Scientist: The target is a bacterial DUF3791 domain-containing protein, or possibly one domain of it: MKYNVRDILEYIIALVNEFAKKFNLTDVQAYRYIRIHKGVTFIEENYGIIHTLDFDEAVNSVAMFCRRVGGAL

The starting design is a 79-residue minibinder: MNEVEKVKEELNDDVMREKKSIASKVVKEAIAKGYDEEEIEEYAMKKLKSKLKKYNLSEPELREILLMALVDIKFLKNQ

A model of the two together, with the target as the first chain:
Amino acid sequence: MKYNVRDILEYIIALVNEFAKKFNLTDVQAYRYIRIHKGVTFIEENYGIIHTLDFDEAVNSVAMFCRRVGGAL
Amino acid sequence: MNEVEKVKEELNDDVMREKKSIASKVVKEAIAKGYDEEEIEEYAMKKLKSKLKKYNLSEPELREILLMALVDIKFLKNQ
């Protein structure tokens, strides 16, 4: 079963906003960081699991992935 | 410049940049035509299949490229 692009898009928007709040960034800064460290692909590929988590848990998962890829946050 | 911006400057762009640039242009064309969200997806998928034909991409691969372009447009107005 394929995922609805619009549902994933809305989820990514919300998750980036929450990431920005946690790390005290603007939305643009958070998005650029996540994108550079392949976090958008990570969210899309793991959407089935990630979207069932609380936002705090989801943000932590994205942050951990981005650090593993080389991010400083 | 903050740490996020510094990290961006240190990383190489990946091969996806060209495909995503094409997708962004196609989505902006659909928006200019006044299409709603469903029409934008239909229009963009058809155009991307044609414009990226040489890459022989699957439907899921095309949808991923489209998604990345839509997210870019949401957050980065000058993409």
């Amino acid at each position: 079963m394929k995922y609805n692009v619009r549902d994933i898009l809305e989820y990514i928007i919300a998750l980036v906003n929450e990431f920005a709040k946690k790390f005290n960034l603007t939305d643009v800064q958070a998005y650029r960081y996540i994108r550079i460290h392949k976090g958008v692909t990570f969210i899309e590929e793991n959407y089935g699991i990630i979207h069932t988590l609380d936002f705090d848990e989801a943000v932590n998962s994205v942050a951990m992935f981005c650090r593993r890829v080389g991010g400083a946050l | 410049m903050n740490e996020v911006e510094k990290v961006k400057e240190e990383l190489n762009d990946d091969v996806m940049r060209e495909k995503k640039s094409i997708a962004s242009k196609v989505v902006k064309e659909a928006i200019a035509k006044g299409y709603d969200e469903e029409e934008i997806e239909e229009y963009a998928m058809k155009k991307l299949k044609s414009k990226l034909k040489k890459y022989n991409l699957s439907e899921p691969e095309l949808r991923e490229i489209l998604l990345m372009a839509l997210v870019d447009i949401k957050f980065l107005k000058n993409q």

What does the site look like?

Colleague: It is mostly helical. Target Val5, Ile8, Leu9, Ile12, Ile13, Val16 and Tyr31 form a hydrophobic surface, bordered by charged residues such as Arg6, Arg35 and Glu44. The binder covers it mainly with helix 3, using Leu67, Leu70, Val71 and Phe75. None of these binders has been made or assayed, so every structure and outcome is a prediction. Each variant is built on the current lead and compared with it, beginning with the starting design.

Scientist: What does F75M do?

Colleague: It scores below the starting design. The ring of binder Phe75, in helix 3, rests against target Ile13, Val16, Asp27 and Tyr31, while the methionine variant has no reliable placement. A flexible chain probably covers that broad patch less well than a flat ring.

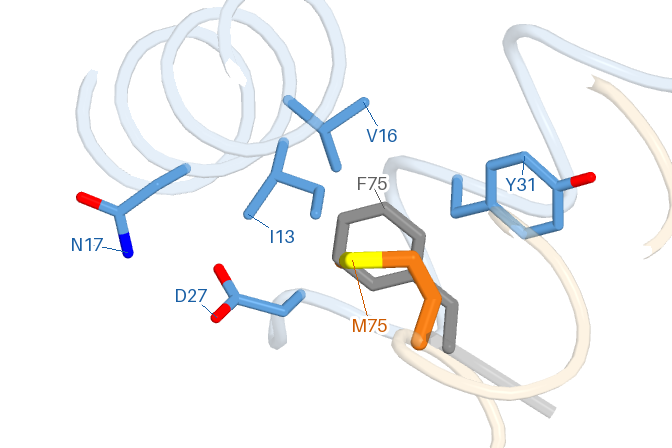
F75M beside target Ile13, Val16, Asp27 and Tyr31, with the old side chain gray, the new one orange and target residues blue. These views use one predicted model apiece and draw its polar contacts as dashes; only those that persist from model to model count as bonds in the text.

Scientist: And K8L, M68Q and V71A together?

Colleague: That variant also scores below the start, and its position is uncertain. Beforehand, binder Met68 touches target Thr41, binder Val71 meets target Leu9, Ile12 and Tyr31, and binder Lys8 has no stable partner. Alanine may leave a hydrophobic gap, but the edits cannot be judged separately.

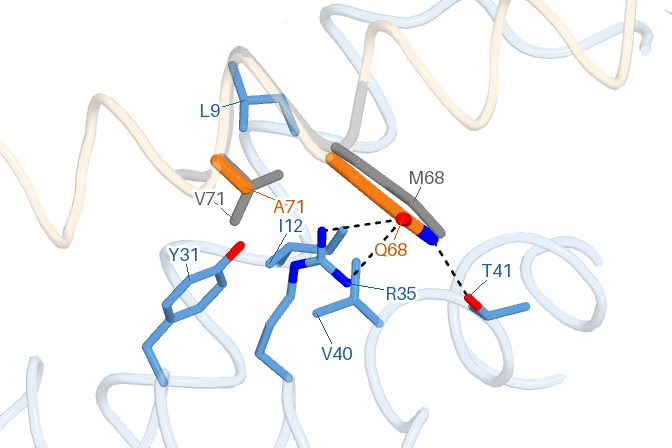
V71A and M68Q near target Leu9, Ile12, Tyr31 and Thr41.

Scientist: What about V71L?

Colleague: It scores far above the start and becomes the current lead. Binder Leu71 keeps valine's contacts with target Leu9, Ile12 and Tyr31 and also reaches Val40. The longer side chain seems to fill space that valine leaves open. Elsewhere, binder Glu41 gains a hydrogen bond to the backbone of target Val5, and binder Glu64 gains one to target Thr41. Binder Met68 leaves that threonine, and binder Asp72 stops pressing against target Tyr31 but keeps its hydrogen bond there.

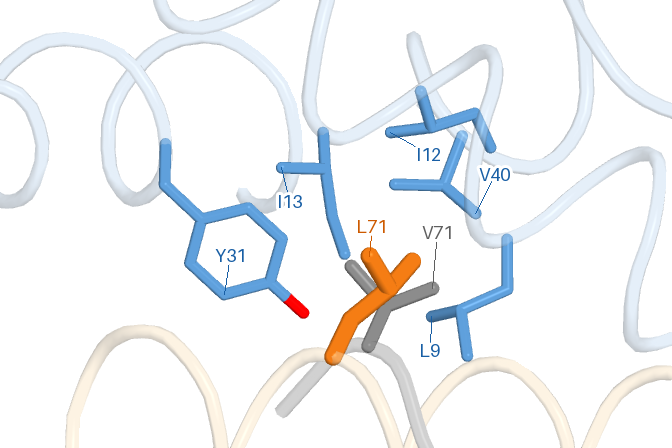
V71L among target Leu9, Ile12, Tyr31 and Val40.

Scientist: How do E37D, L67V and L71E fare?

Colleague: They score far below the current lead, with no dependable bound structure. In the lead, binder Leu67 spans target Val5, Ile8, Leu9 and Glu44, and binder Glu37, in helix 2, lies near the like charge of target Glu10. Shortening binder Leu67 could loosen the fit, and a carboxylate at 71 would be costly to bury, though neither is tried alone.

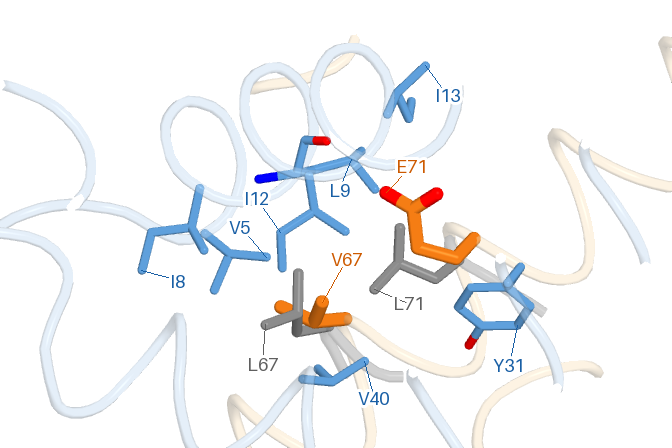
L67V and L71E overlaid on the earlier pose, with target Val5, Ile8, Leu9 and Tyr31.

Scientist: What happens with E38M, R63G and L71P?

Colleague: The score falls far below the lead's, and the model cannot settle on a placement. Methionine cannot keep binder Glu38's salt bridge to target Arg6, and glycine removes the binder Arg63 side chain beside target Val5. Proline at 71 lacks leucine's reach and, like glycine, tends to destabilize helices. Any of these could contribute.

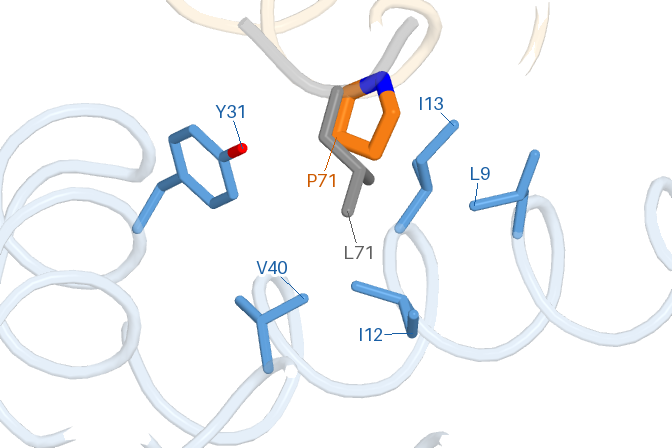
L71P facing target Leu9, Ile12, Tyr31 and Val40.

Scientist: And K8Y, E64K and F75N?

Colleague: This combination scores far below the lead, with its contacts unresolved. Binder Lys8 has no regular contact to lose, but E64K reverses the charge of a residue hydrogen-bonded to target Thr41 and lying against Glu44. F75N offers a small polar amide to a largely hydrophobic patch. Either of those two edits could plausibly hurt.

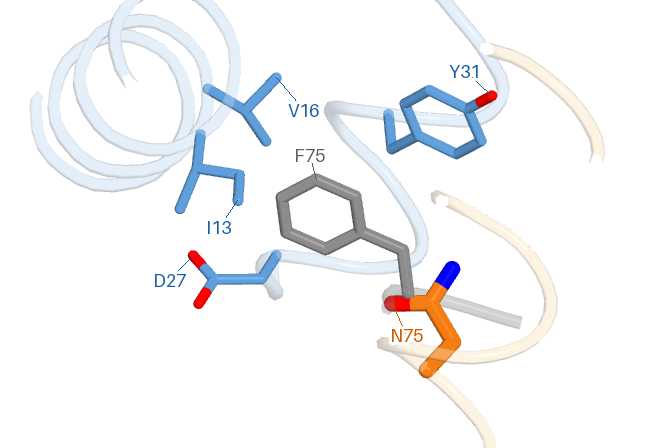
F75N overlaid on the earlier pose, with target Ile13, Val16, Asp27 and Tyr31.

Scientist: How does K74L compare?

Colleague: It comes in below the lead. Both lysine and leucine at this helix 3 position touch target Ile13, so the added hydrophobicity brings no new partner. Binder Glu64 also loses its contact with target Glu44 and nears the like charge of Glu45. Those shifts do not clearly explain the drop.

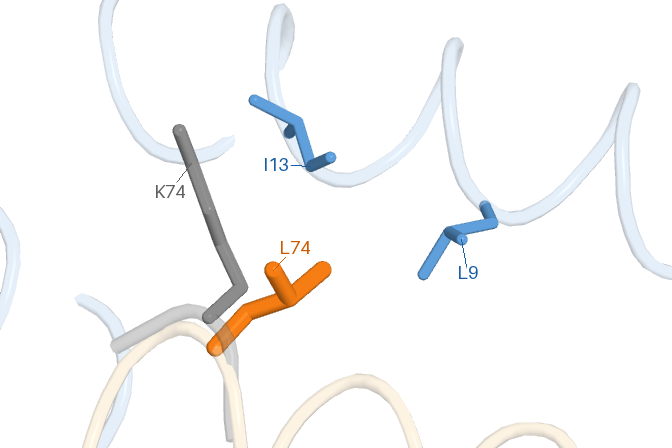
K74L next to target Leu9 and Ile13.

Scientist: What does L71Y give?

Colleague: A score far below the lead's. Binder Leu71 fits among target Leu9, Ile12, Tyr31 and Val40, whereas the tyrosine variant cannot be placed with confidence. The pocket probably has room for more than valine, but not for a rigid ring with a hydroxyl.

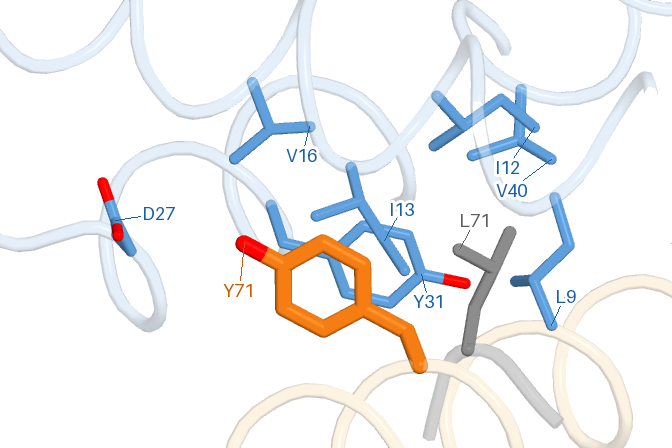
L71Y amid target Leu9, Ile12, Val16, Tyr31 and Val40.

Scientist: And K8Y by itself?

Colleague: It scores about level with the lead and is not kept. Neither side chain at this helix 1 position steadily touches the target. That suggests the earlier loss with K8Y, E64K and F75N comes from one or both of the other edits.

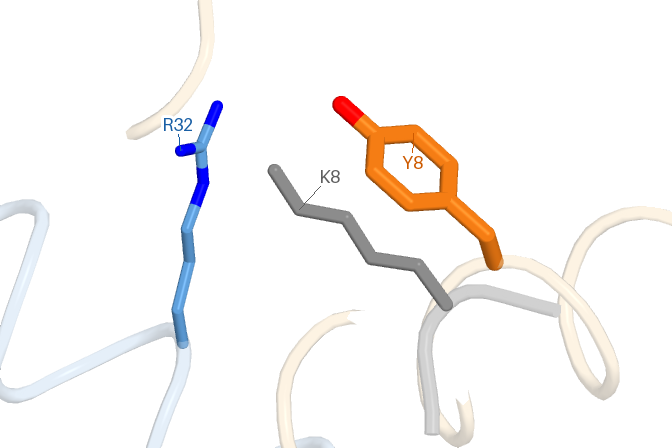
K8Y with target Arg32.

Scientist: What about V4I?

Colleague: The score is essentially unchanged, so the lead stays. Binder Val4, also in helix 1, makes no lasting target contact, and the slightly larger isoleucine adds none.

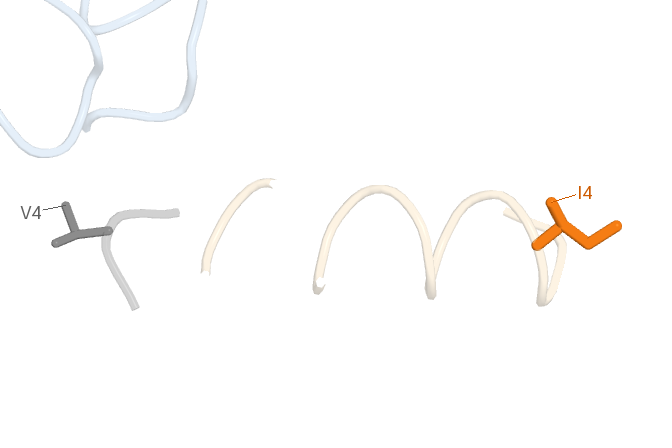
V4I with the old binder overlaid on the new pose and no target residue close enough to draw.

Scientist: How do E37Y, R63Q and F75V do?

Colleague: Together they score far below the lead and yield no trustworthy complex. Binder Glu37 and Arg63 sit near like charges, target Glu10 and Lys2 respectively, but any relief from neutralizing them is outweighed. Valine is probably too short to cover binder Phe75's patch, although its share of the loss is unknown.

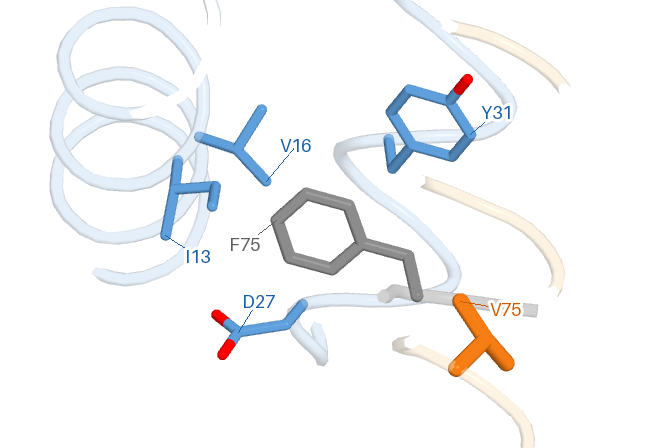
F75V overlaid on the earlier pose, with target Ile13, Val16, Asp27 and Tyr31.

Scientist: And E37L, E41Q and D72S?

Colleague: That variant lands far below the lead, its placement in doubt. It removes three acidic groups from the binder. In the lead, Glu37 is near target Glu10, binder Glu41 bonds to the target Val5 backbone, and binder Asp72 forms a hydrogen bond with target Tyr31 and a salt bridge with Arg35. Serine cannot replace that charge pair, which is one possible cause.

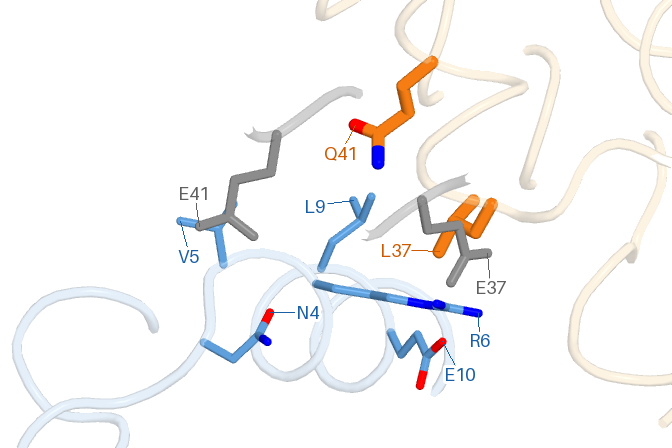
E37L and E41Q near target Val5, Arg6 and Glu10.

Scientist: What comes of E3S, E37Y and L67M?

Colleague: They score far below the lead, leaving no reliable contacts to inspect. Binder Glu3 has no steady partner to begin with. A bulky tyrosine near target Glu10 might fit poorly, or methionine might match target Val5, Ile8 and Leu9 less well than branched leucine does.

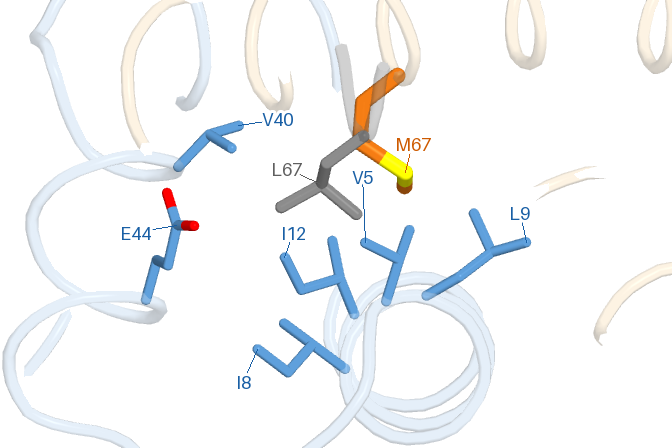
L67M overlaid on the earlier pose, with target Val5, Ile8, Leu9 and Glu44.

Scientist: What about N2G, K20I and E38D?

Colleague: This variant scores above the lead and replaces it, so all three edits join V71L. Binder Lys20, in helix 1, sits near positive target Arg35, while isoleucine only grazes that arginine and may relieve the repulsion. Binder Asp38 preserves the salt bridge to target Arg6, and loop position 2 has no stable contact either way. The gain comes despite target Val5 losing its hydrogen bond with binder Glu41 and its contact with binder Leu66. No single edit can take the credit.

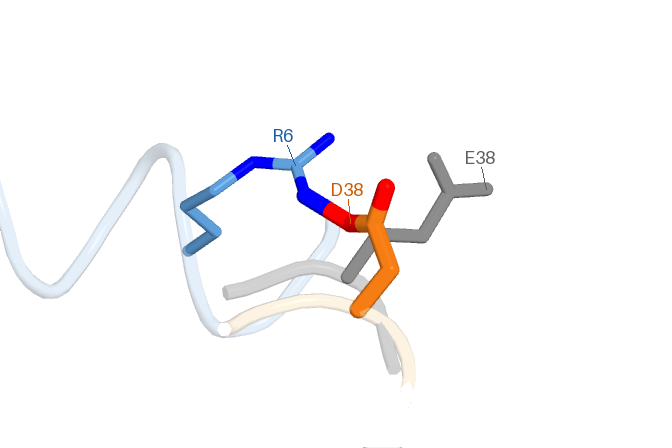
E38D beside target Arg6.

Scientist: How does M68N fare?

Colleague: It scores below the new lead. Binder Met68, in helix 3, now lies against target Arg35 and Val40. Asparagine adds a hydrogen bond to the arginine but loses the valine, so the polar bond apparently does not repay the lost hydrophobic contact.

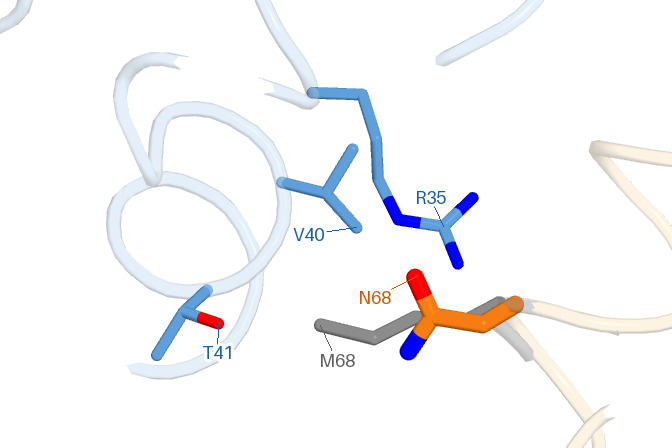
M68N with target Arg35, Val40 and Thr41.

Scientist: And L71V, F75L and L76K?

Colleague: The result is far below the lead. Binder Val71 no longer reaches target Val40, and binder Leu75 keeps target Ile13 and Tyr31 but loses Val16 and Asp27. In the binder's loop, Lys76 gives up leucine's contacts with target Tyr31 and Arg32. Binder Leu67 also loses target Val5 and Glu44, while target Arg35 switches its salt bridge from binder Asp72 to Asp13. Thinner hydrophobic coverage is a likely cause.

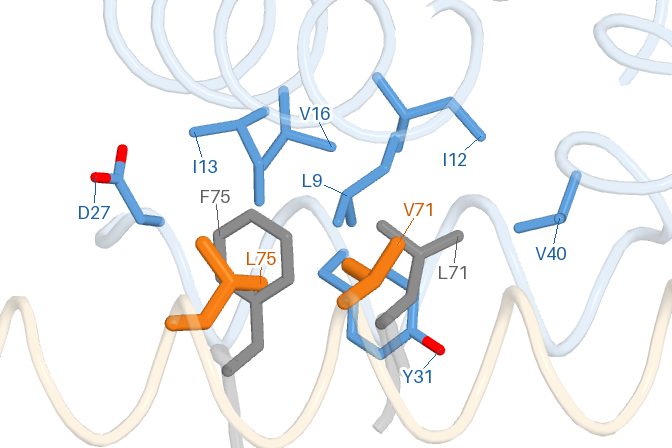
L71V and F75L against target Ile13, Val16, Tyr31 and Val40.

Scientist: What about E37D, L71V and F75L?

Colleague: This too scores far below the lead. Binder positions 71 and 75 lose the same contacts, while Asp37 still touches target Arg6. The binder shifts, its Arg63 forming a salt bridge with target Glu44 and its Leu76 leaving target Tyr31 and Arg32. The repeated loss points toward the shared pair, L71V and F75L, without separating them.

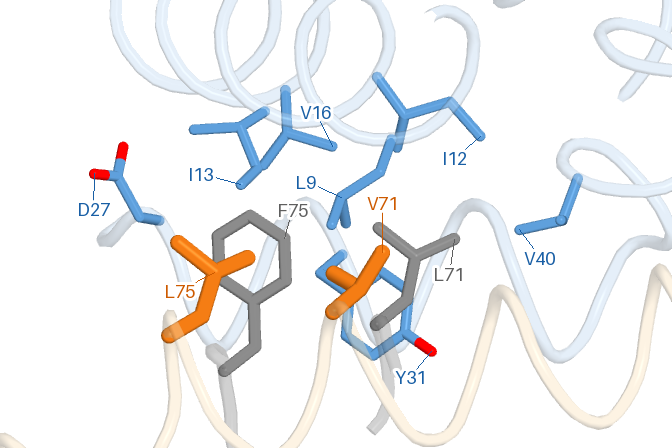
L71V and F75L with target Leu9, Val16, Asp27, Tyr31 and Val40.

Scientist: What does E5T do?

Colleague: It scores about the same as the lead and is not adopted. Neither glutamate nor threonine at this helix 1 position holds a target contact. Binder Glu64 slips off target Glu44 at no evident cost.

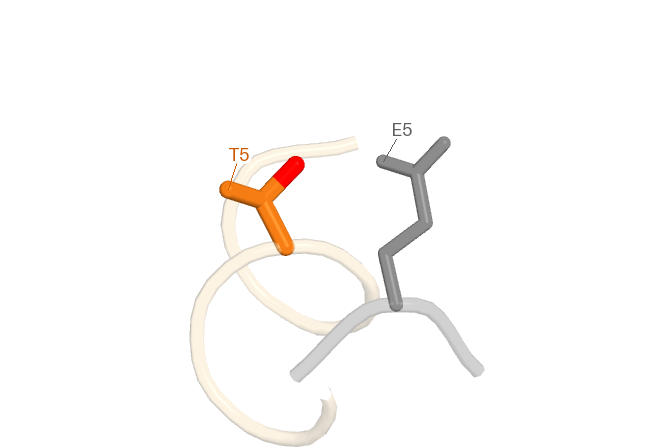
E5T, with no target residue near enough to draw.

Scientist: Which design is best overall?

Colleague: The one carrying N2G, K20I, E38D and V71L. It scores far above the start, and its interface is confidently predicted: MGEVEKVKEELNDDVMREKISIASKVVKEAIAKGYDEDEIEEYAMKKLKSKLKKYNLSEPELREILLMALLDIKFLKNQ

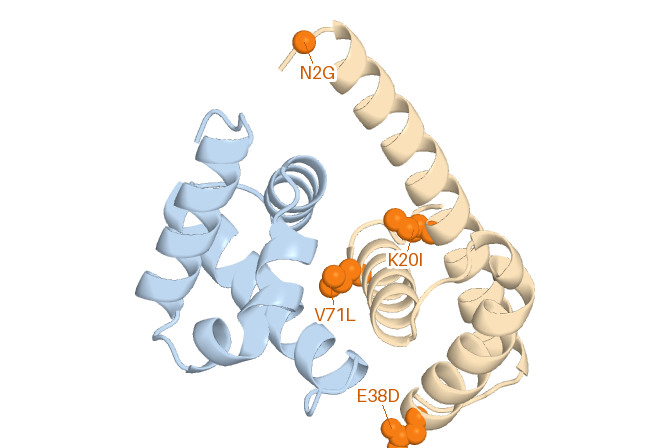
The whole final complex, with the target pale blue, the binder pale orange and side chains that differ from the start as orange spheres.

Scientist: So what does this target want from a binder?

Colleague: The predictions favor a helix with a closely fitted hydrophobic face, built from binder Leu67, Met68, Leu70, Leu71 and Phe75 and extended by Leu76. Single edits give the clearest evidence: leucine at 71 to reach target Val40, phenylalanine rather than methionine at 75, methionine rather than asparagine at 68, and lysine rather than leucine at 74. Support for Leu67 and Leu76 comes from their contacts and from combined edits.

Around that face, the favored design pairs binder Asp38 with target Arg6, binder Asp72 with target Tyr31 and Arg35, and binder Glu64 with target Thr41. It also leaves binder position 20 uncharged, though none of these features is isolated. Edits at binder positions 4, 5 and 8 change little. For predicted binding, avoid smaller or much bulkier residues at 71, and be wary of charge or proline there and of any edit that removes the ring at 75.